# Side-chain replacements in a minibinder for pyridoxamine 5'-phosphate oxidase

The target, pyridoxamine 5'-phosphate oxidase: MNDEDAQHVEVRREPAARGMQQLPREESLRLLGSVPLGRLVFTQNALPAIRPVNHVLDGEDIVVRLNDGATLTSIAPPAGEAGLVVAYEADAIDPHTRLGWSVIVTGYARLVADPSQVARYEELLRPWVAQTMNGVLRIQPDLVTGFRLVAQPAVAVCAAGGDRR

The starting binder, a helical design of 80 residues: GIDEFIEAFQKAKEALKNSGEDDFPKVQELFKEIQKIYERLKKESADDEEAKKKLKKLYREFQALQIELWVKMRRYQLLQ

Folding the sequences together gives this model.
């Protein structure tokens, strides 16, 4: 056969293959809420644009602040209109083990227009920056896709290769 | 027309569903075609509120598909 080369690996540890486990919605949102940073992904001029932002969860909704009014105008209609589709991604992946989790939410972003709600969300997002007039977006999740990268048991290459030469 | 958009969208959706990493540039070209169709139809429907509503809804589905491509590309990056 053309796939012949059973590895003859004696005491070498095989690099751990990583598996991918799908996560339920509730677990995915909990993990997203457990970190303070994510990436807002939206379309601008038919191309994806990505902004790193801080977030909080309010119920299932993802609330973010943007310091750039032009970006807010491009991605969210006024409150009361149908929102623009965006993605929001957060992860925690250990660079040494390459294991961890990633959560991507696809949802509808709307500008928060009510000044009292804006003030509430700015307090929740900890205003550690100079307070200029910021836009606040609320993202209502529609699709939540989470996965965990886990170690898989190594295939015992020594056992397989040992009987092949 | 609107049917032209729908046909291009379904083609791109099928291509994305079946895509691996080597296929991503091809899917992106299909998306560019859809965007061109959208821009033309948007101009053509400026005075037709029913057509504008339907086109807006279809474009939202296309934006979701663009996001899906990004998600798939991200997964490939993480698994490398």
């Amino acid at each position: 056969m053309n796939d012949e080369d059973a590895q003859h690996v004696e005491v070498r540890r095989e690099p751990a293959a990583r598996g991918m486990q799908q996560l339920p919605r509730e677990e995915s949102l909990r993990l997203l809420g457990s970190v303070p940073l994510g990436r807002l992904v939206f379309t601008q001029n038919a191309l994806p644009a990505i902004r790193p932002v801080n977030h909080v969860l309010d119920g299932e909704d993802i609330v973010v602040r943007l310091n750039d009014g032009a970006t807010l105008t491009s991605i969210a209609p006024p409150a009361g209109e149908a929102g623009l589709v965006v993605a929001y991604e957060a992860d925690a992946i250990d660079p040494h083990t390459r294991l961890g989790w990633s959560v991507i939410v696809t949802g509808y972003a709307r500008l928060v227009a009510d000044p009292s709600q804006v003030a509430r969300y700015e307090e929740l997002l900890r205003p550690w920056v100079a307070q200029t007039m910021n836009g606040v977006l609320r993202i209502q999740p529609d699709l939540v896709t989470g996965f965990r990268l886990v170690a898989q048991p190594a295939v015992a290459v020594c056992a397989a290769g040992g009987d092949r030469r | 027309g609107i049917d032209e958009f729908i046909e291009a969208f379904q083609k791109a959706k099928e291509a994305l569903k079946n895509s691996g990493e080597d296929d991503f540039p091809k899917v992106q070209e299909l998306f560019k075609e859809i965007q061109k169709i959208y821009e033309r139809l948007k101009k053509e429907s400026a005075d037709d509120e029913e057509a504008k509503k339907k086109l807006k809804k279809l474009y939202r589905e296309f934006q979701a598909l663009q996001i899906e491509l990004w998600v798939k590309m991200r997964r490939y990056q993480l698994l490398q």

All structures here were predicted, and every statement about binding was computed from them rather than measured.

The site was a face of β-strands with adjoining loops, and the binder laid helix 3 across it. In the middle, binder I67, W70 and V71 covered a nonpolar patch that included target V41, A87 and I104, while binder R74 paired with target E89 and D91. On one side, binder Q35, Q63 and Q66 met the region around target T43 and A46. On the other, the binder's C-terminus reached target R18, M20, R98 and F147.

Each mutant was made from the best design so far, called the parent, and compared with it.

## W70H, V71L and L78H

This mutant was less likely to bind, by the model. In the parent, W70 lay against target V41, I50, E89 and I104, V71 touched target I104, and the backbone of L78 hydrogen-bonded to target R18. The mutant could not be placed reliably. Histidine offers less nonpolar surface than tryptophan, which may have mattered, but the three effects could not be separated. The starting design remained the parent.

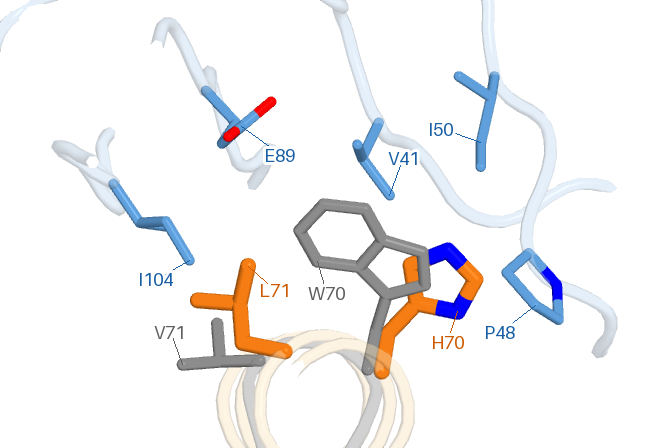
W70H and V71L overlaid on the parent's pose, with old side chains gray, new ones orange, and target residues including V41, I50 and I104 blue. Each close-up shows one of several predicted models, with close polar atoms joined by dashes; the description keeps to bonds found in a majority of the models.

## Q35D and L78A

The model rated this pair less likely to bind, and it was dropped. Q35, on helix 2, had rested against target A46, and no dependable pose emerged for the mutant. Alanine could in principle keep the backbone bond from position 78 to target R18, so the smaller side chain there or the new charge at 35 were more plausible causes.

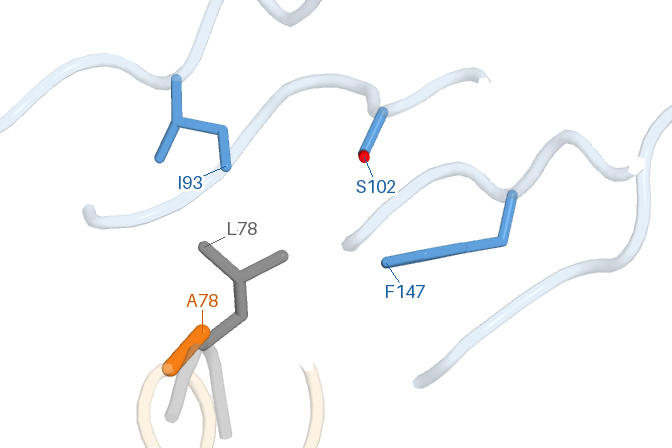
L78A overlaid on the parent's pose, near target I93, S102 and F147.

## I67Q

On its own, I67Q made the design less likely to bind in the prediction, and left its placement uncertain. Isoleucine had packed against target V41 and A87. Glutamine probably put an amide where those side chains offered it no hydrogen-bond partner. I67 was kept.

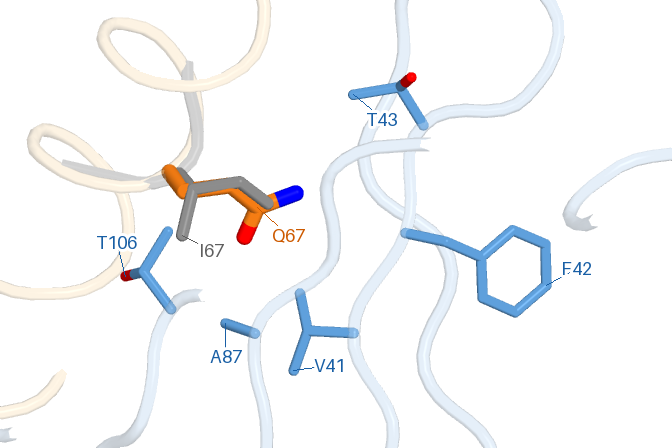
I67Q superimposed on the parent's pose, among target V41, F42, T43 and A87.

## V71A, L78G and L79F

Binding was predicted to be less likely with these replacements, and none was retained. V71 had covered target I104, while the backbones of L78 and L79 bonded to target R18. The mutant gave no trustworthy contacts to compare. Alanine may have left the nonpolar patch less well covered, and glycine may have frayed the end of helix 3.

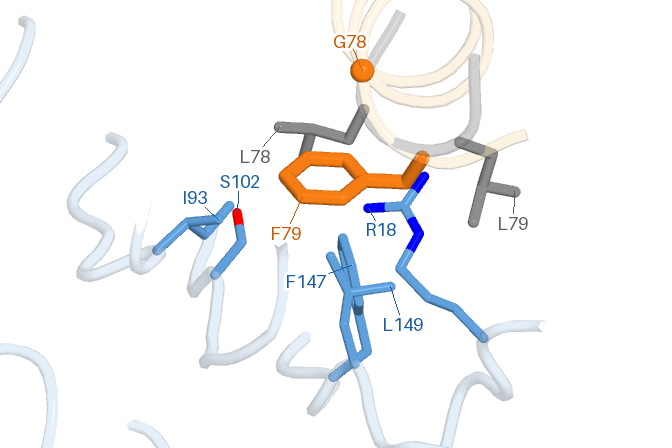
L79F and L78G laid onto the parent's pose, near target R18, I93, F147 and L149.

## R60D, A64E and Q66S

By the model, this mutant was less likely to bind, so the parent stood. R60 had hydrogen-bonded to the backbone of target A82, and A64 had only grazed target V85. Q66 had lain against target T43 and bonded to the backbone of target A46. The new pose was unresolved. The shorter aspartate and serine may have fallen short of those partners, and glutamate added a charge beside a nonpolar residue.

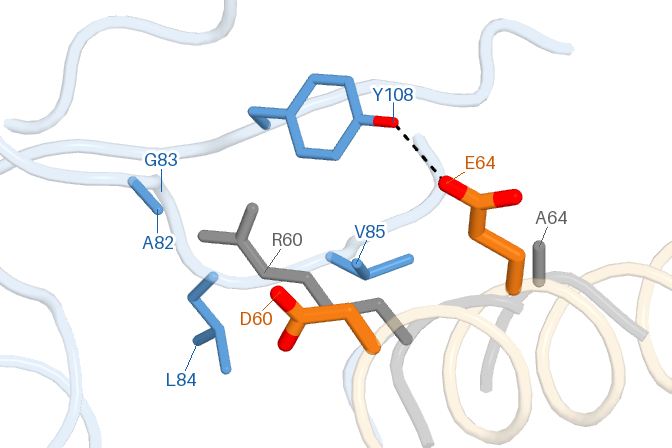
R60D and A64E beside target A82, G83, L84 and V85.

## Q63N and R75I

This pair was far more likely to bind, by the model, and became the parent. Q63 had made a hydrogen bond to target T43. N63, one methylene shorter, kept it, added another to the backbone of target V85, and packed against target L84. R75 had touched target M20 and F147, whereas I75 touched only the phenylalanine.

Elsewhere, binder K56 gained a salt bridge to target E81, and binder Q35 and Q66 gained packing against target N45 and A46, respectively. Binder R74 no longer sat near the like charge of target R39, although L79 lost its backbone bond to target R18. The shorter amide may have fitted the strand more closely, and isoleucine may have suited an aromatic neighbour without bringing a charge. Neither replacement was tested alone.

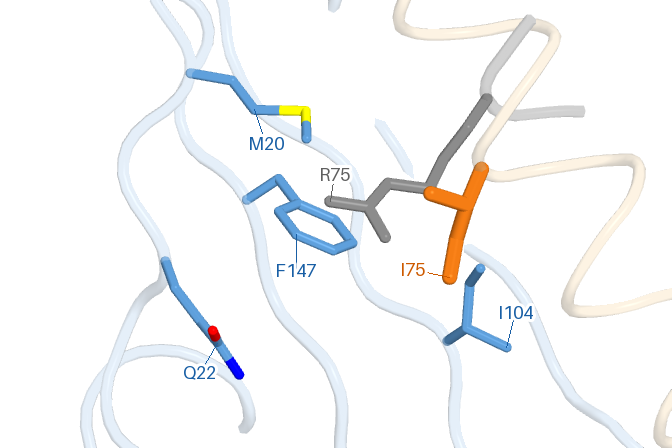
R75I with target M20, Q22, I104 and F147.

## A12G and N63D

The mutant came out far less likely to bind in the model and was discarded. A12, on helix 1, had no lasting contact with the target, while N63 bonded to target T43 and the V85 backbone. No reliable complex was found. Aspartate resembles asparagine in shape, but it is charged and lacks the amide's hydrogen-bond donor, which could have broken that network. Glycine might also have loosened helix 1.

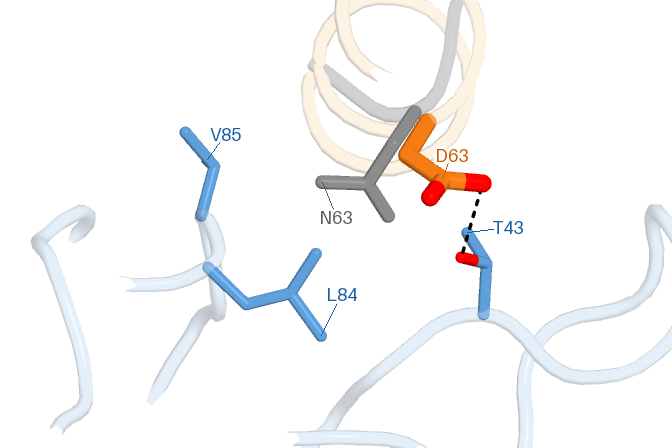
N63D with target T43, L84 and V85.

## Q35R, R60T and L78Q

Together these made binding far less likely in the prediction, and the parent was unchanged. Q35 had fitted against target N45 and A46, bonding to the latter's backbone. R60 had leaned on target A82 and L84, and L78 on target S102. With three separate patches altered and no settled pose, the loss could not be traced to one replacement.

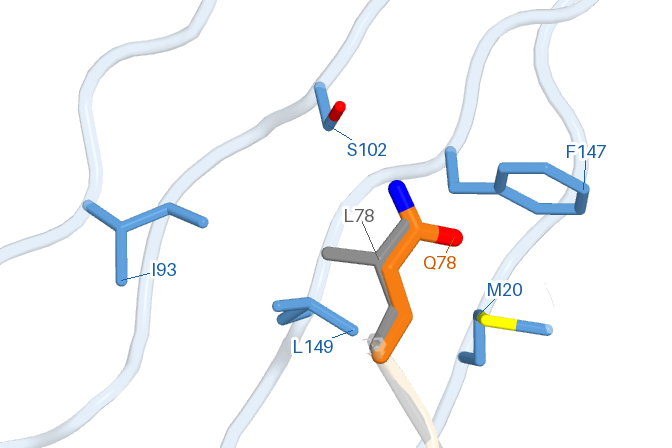
L78Q overlaid on the parent's pose, near target I93, S102, F147 and L149.

## Q35H, I75Y and Q80M

The model judged this mutant less likely to bind, and it was set aside. H35 still touched target N45 and A46 but lacked glutamine's bond to the backbone there. M80 merely brushed target R18 and R98, where Q80 had made a backbone bond to the latter.

Y75 reached target M20 as well as F147, and W70 gained target I50, but Q66 lost its packing against target A46 and I67 its packing against target T43. The lost hydrogen bonds and packing may have outweighed the additions.

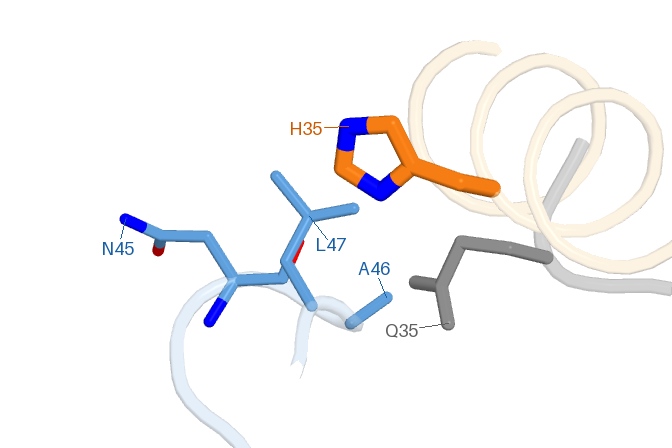
Q35H beside target N45, A46 and L47.

## R74M

This single replacement left the design far less likely to bind, by the model. R74 had formed salt bridges with target E89 and D91 while lying against target I104. Methionine retains a long, flexible chain but has no charge, and the mutant found no convincing pose. Pairing with the acidic residues therefore seemed central, and R74 stayed.

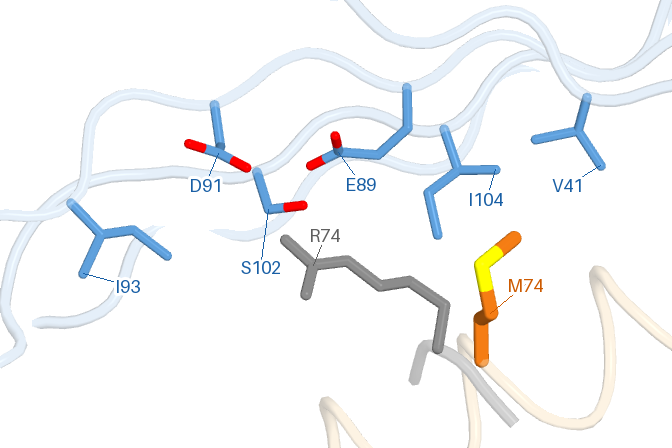
R74M near target E89, D91, I93 and I104.

## W70F and R74V

Predicted binding was far less likely for this pair, which was not carried forward. W70 had spanned target V41, P48, A87 and E89, and valine could not replace the salt bridges of R74. The mutant's position was uncertain. Since losing R74 alone had already been very costly, the result said little about phenylalanine at 70.

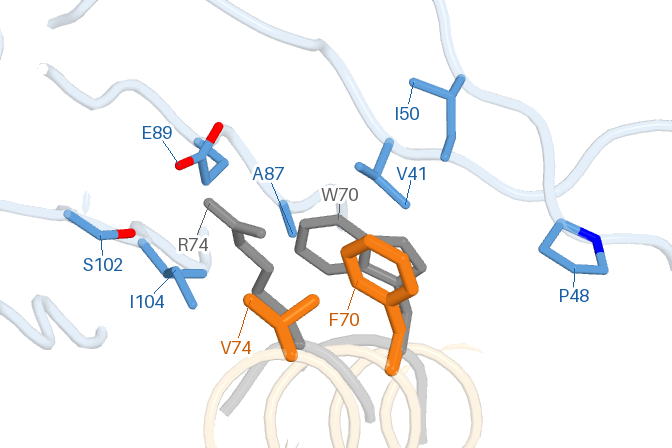
W70F and R74V with target V41, P48, A87, E89 and I104.

## I67L and W70P

The model found this mutant far less likely to bind, and the parent was kept. I67 had nestled between two target stretches, V41 to T43 and V85 to A87, with W70 alongside. No credible pose remained. Proline removed the large ring and probably distorted helix 3, because it lacks a backbone amide hydrogen. Any effect of leucine's different branching was hidden.

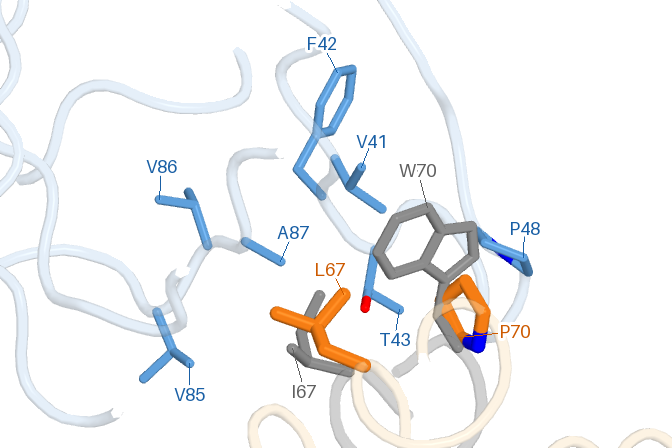
I67L and W70P with target V41, T43, P48, V85 and A87.

## A15M

With A15M the design was more likely to bind, by the model, and it became the parent. Neither alanine nor methionine at this helix 1 position made a steady contact with the target. The only interface change was the loss of the bond from binder Q66 to the backbone of target A46, so the contacts did not explain the gain. Altered packing within the binder was one possibility.

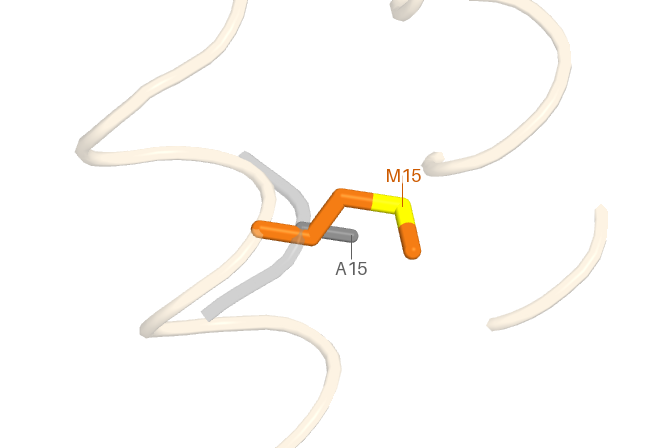
A15M, with no target residue near enough to be drawn.

## A12G, F62Y and Q66F

This mutant was about as likely to bind as the parent in the prediction, and was not adopted. F62 had only skimmed target A46, whereas Y62 packed against it and hydrogen-bonded to its backbone. F66 kept glutamine's contact with target T43 and added target P48. Position 12 still made no steady contact.

Binder Q35, Y38 and Y59 gained contacts with target L47, A46 and T43, respectively, while A64 lost target V85 and I67 lost target F42. A12G caused no collapse in this setting, which suggested that N63D had been the main problem in the earlier pair.

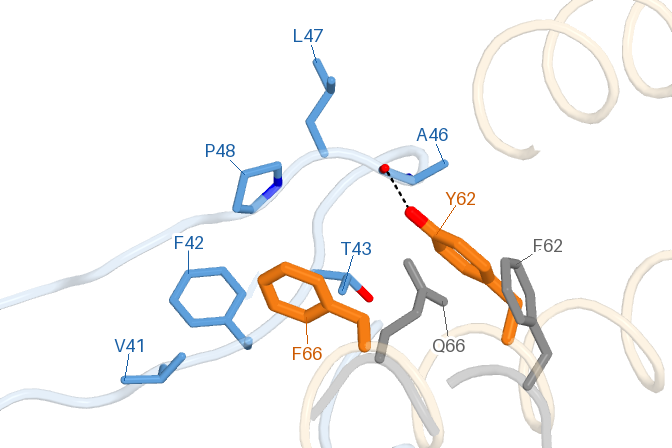
Q66F and F62Y with target T43, A46, L47 and P48.

## V27I, F62Y and Q66F

By the model, this combination was more likely to bind, and all three replacements entered the parent. Y62 again turned a glancing contact with target A46 into packing and a backbone hydrogen bond, as its added hydroxyl would allow. F66 again covered target T43 and P48, and proline rings often pack well against aromatic ones. Binder Q35 and Y38 gained target L47 and A46, and K42 hydrogen-bonded to target N45. The same A64 and I67 contacts were lost.

Position 27, on helix 2, made no steady target contact before or after. This mutant differed from the previous one only at 12 and 27, so G12 may have cancelled a benefit from the aromatic pair, or I27 may have helped through the binder's fold.

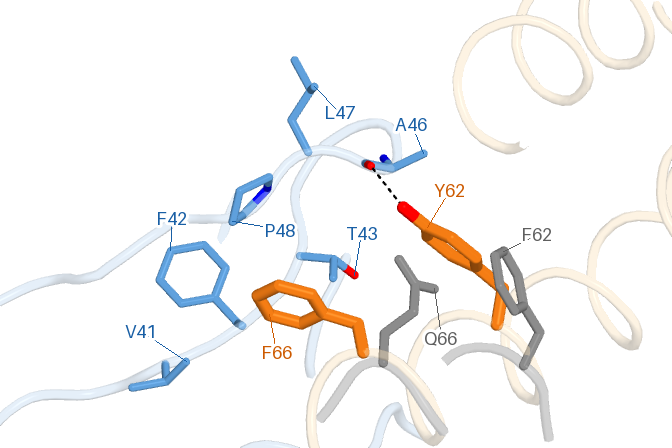
Q66F and F62Y beside target V41, T43, A46 and P48.

## F9L

The predicted likelihood of binding was about the same with F9L, and F9 was retained. Neither residue at this helix 1 position held a contact with the target, and the smaller nonpolar side chain appeared to be tolerated.

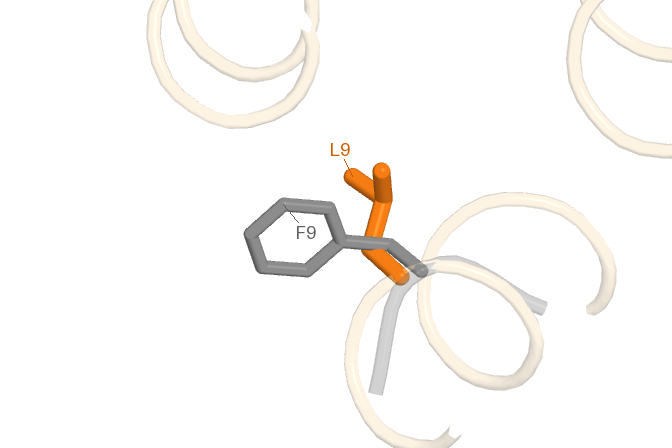
F9L, with no target residue within drawing range.

## E49P

The model saw essentially no change in the likelihood of binding, so E49 stayed. Neither side chain engaged the target steadily. Position 49 lay at the beginning of helix 3, where proline is generally easier to accommodate than in later turns.

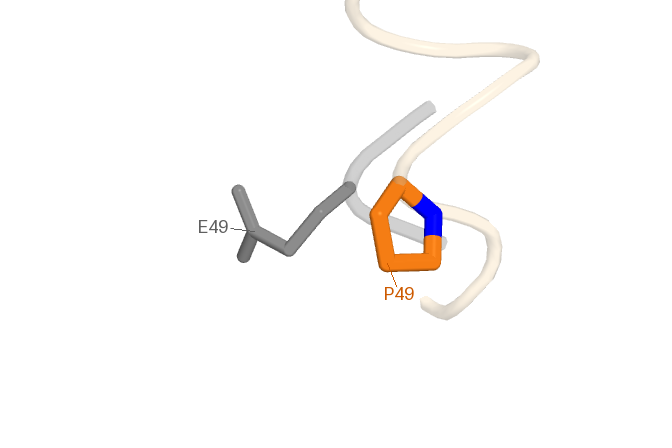
E49P, with no target residue close enough to show.

## The final design

The best design carried A15M, V27I, F62Y, Q63N, Q66F and R75I. By the model, it was far more likely to bind than the starting design, and its interface was predicted with confidence.

Its sequence: GIDEFIEAFQKAKEMLKNSGEDDFPKIQELFKEIQKIYERLKKESADDEEAKKKLKKLYREYNALFIELWVKMRIYQLLQ

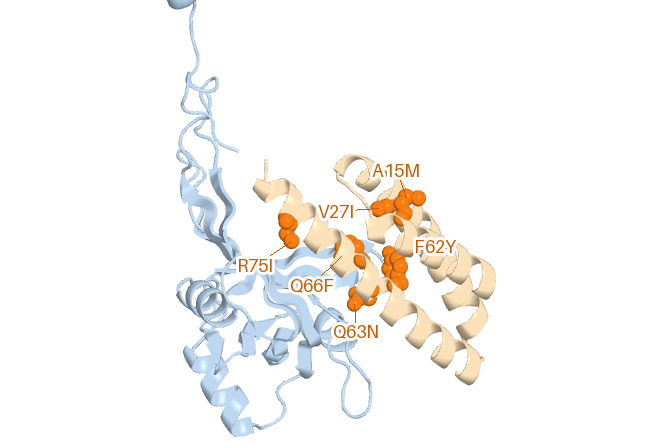
The whole final complex, with the target pale blue, the binder pale orange, and side chains that differ from the start as orange spheres.

## What the predictions favored

The predictions favored a helix with a nonpolar centre: binder I67, W70 and V71 over target V41, A87 and I104, extended by I75 against target F147. Beside it they favored a positive side chain at 74 for target E89 and D91, and a short neutral amide at 63 for target T43 and the V85 backbone. Around target N45 to P48, the best design used binder Q35 and the aromatic Y62 and F66. Among these positions, only 67 and 74 were tested singly, so the other preferences were less certain.

The clearest things to avoid were a polar side chain at 67 and loss of the charge at 74. Combined replacements also argued against aspartate at 63, proline at 70, and giving up backbone hydrogen bonds at the edges of the site. Positions away from the interface deserved attention too, since M15 improved predicted binding with no steady target contact of its own.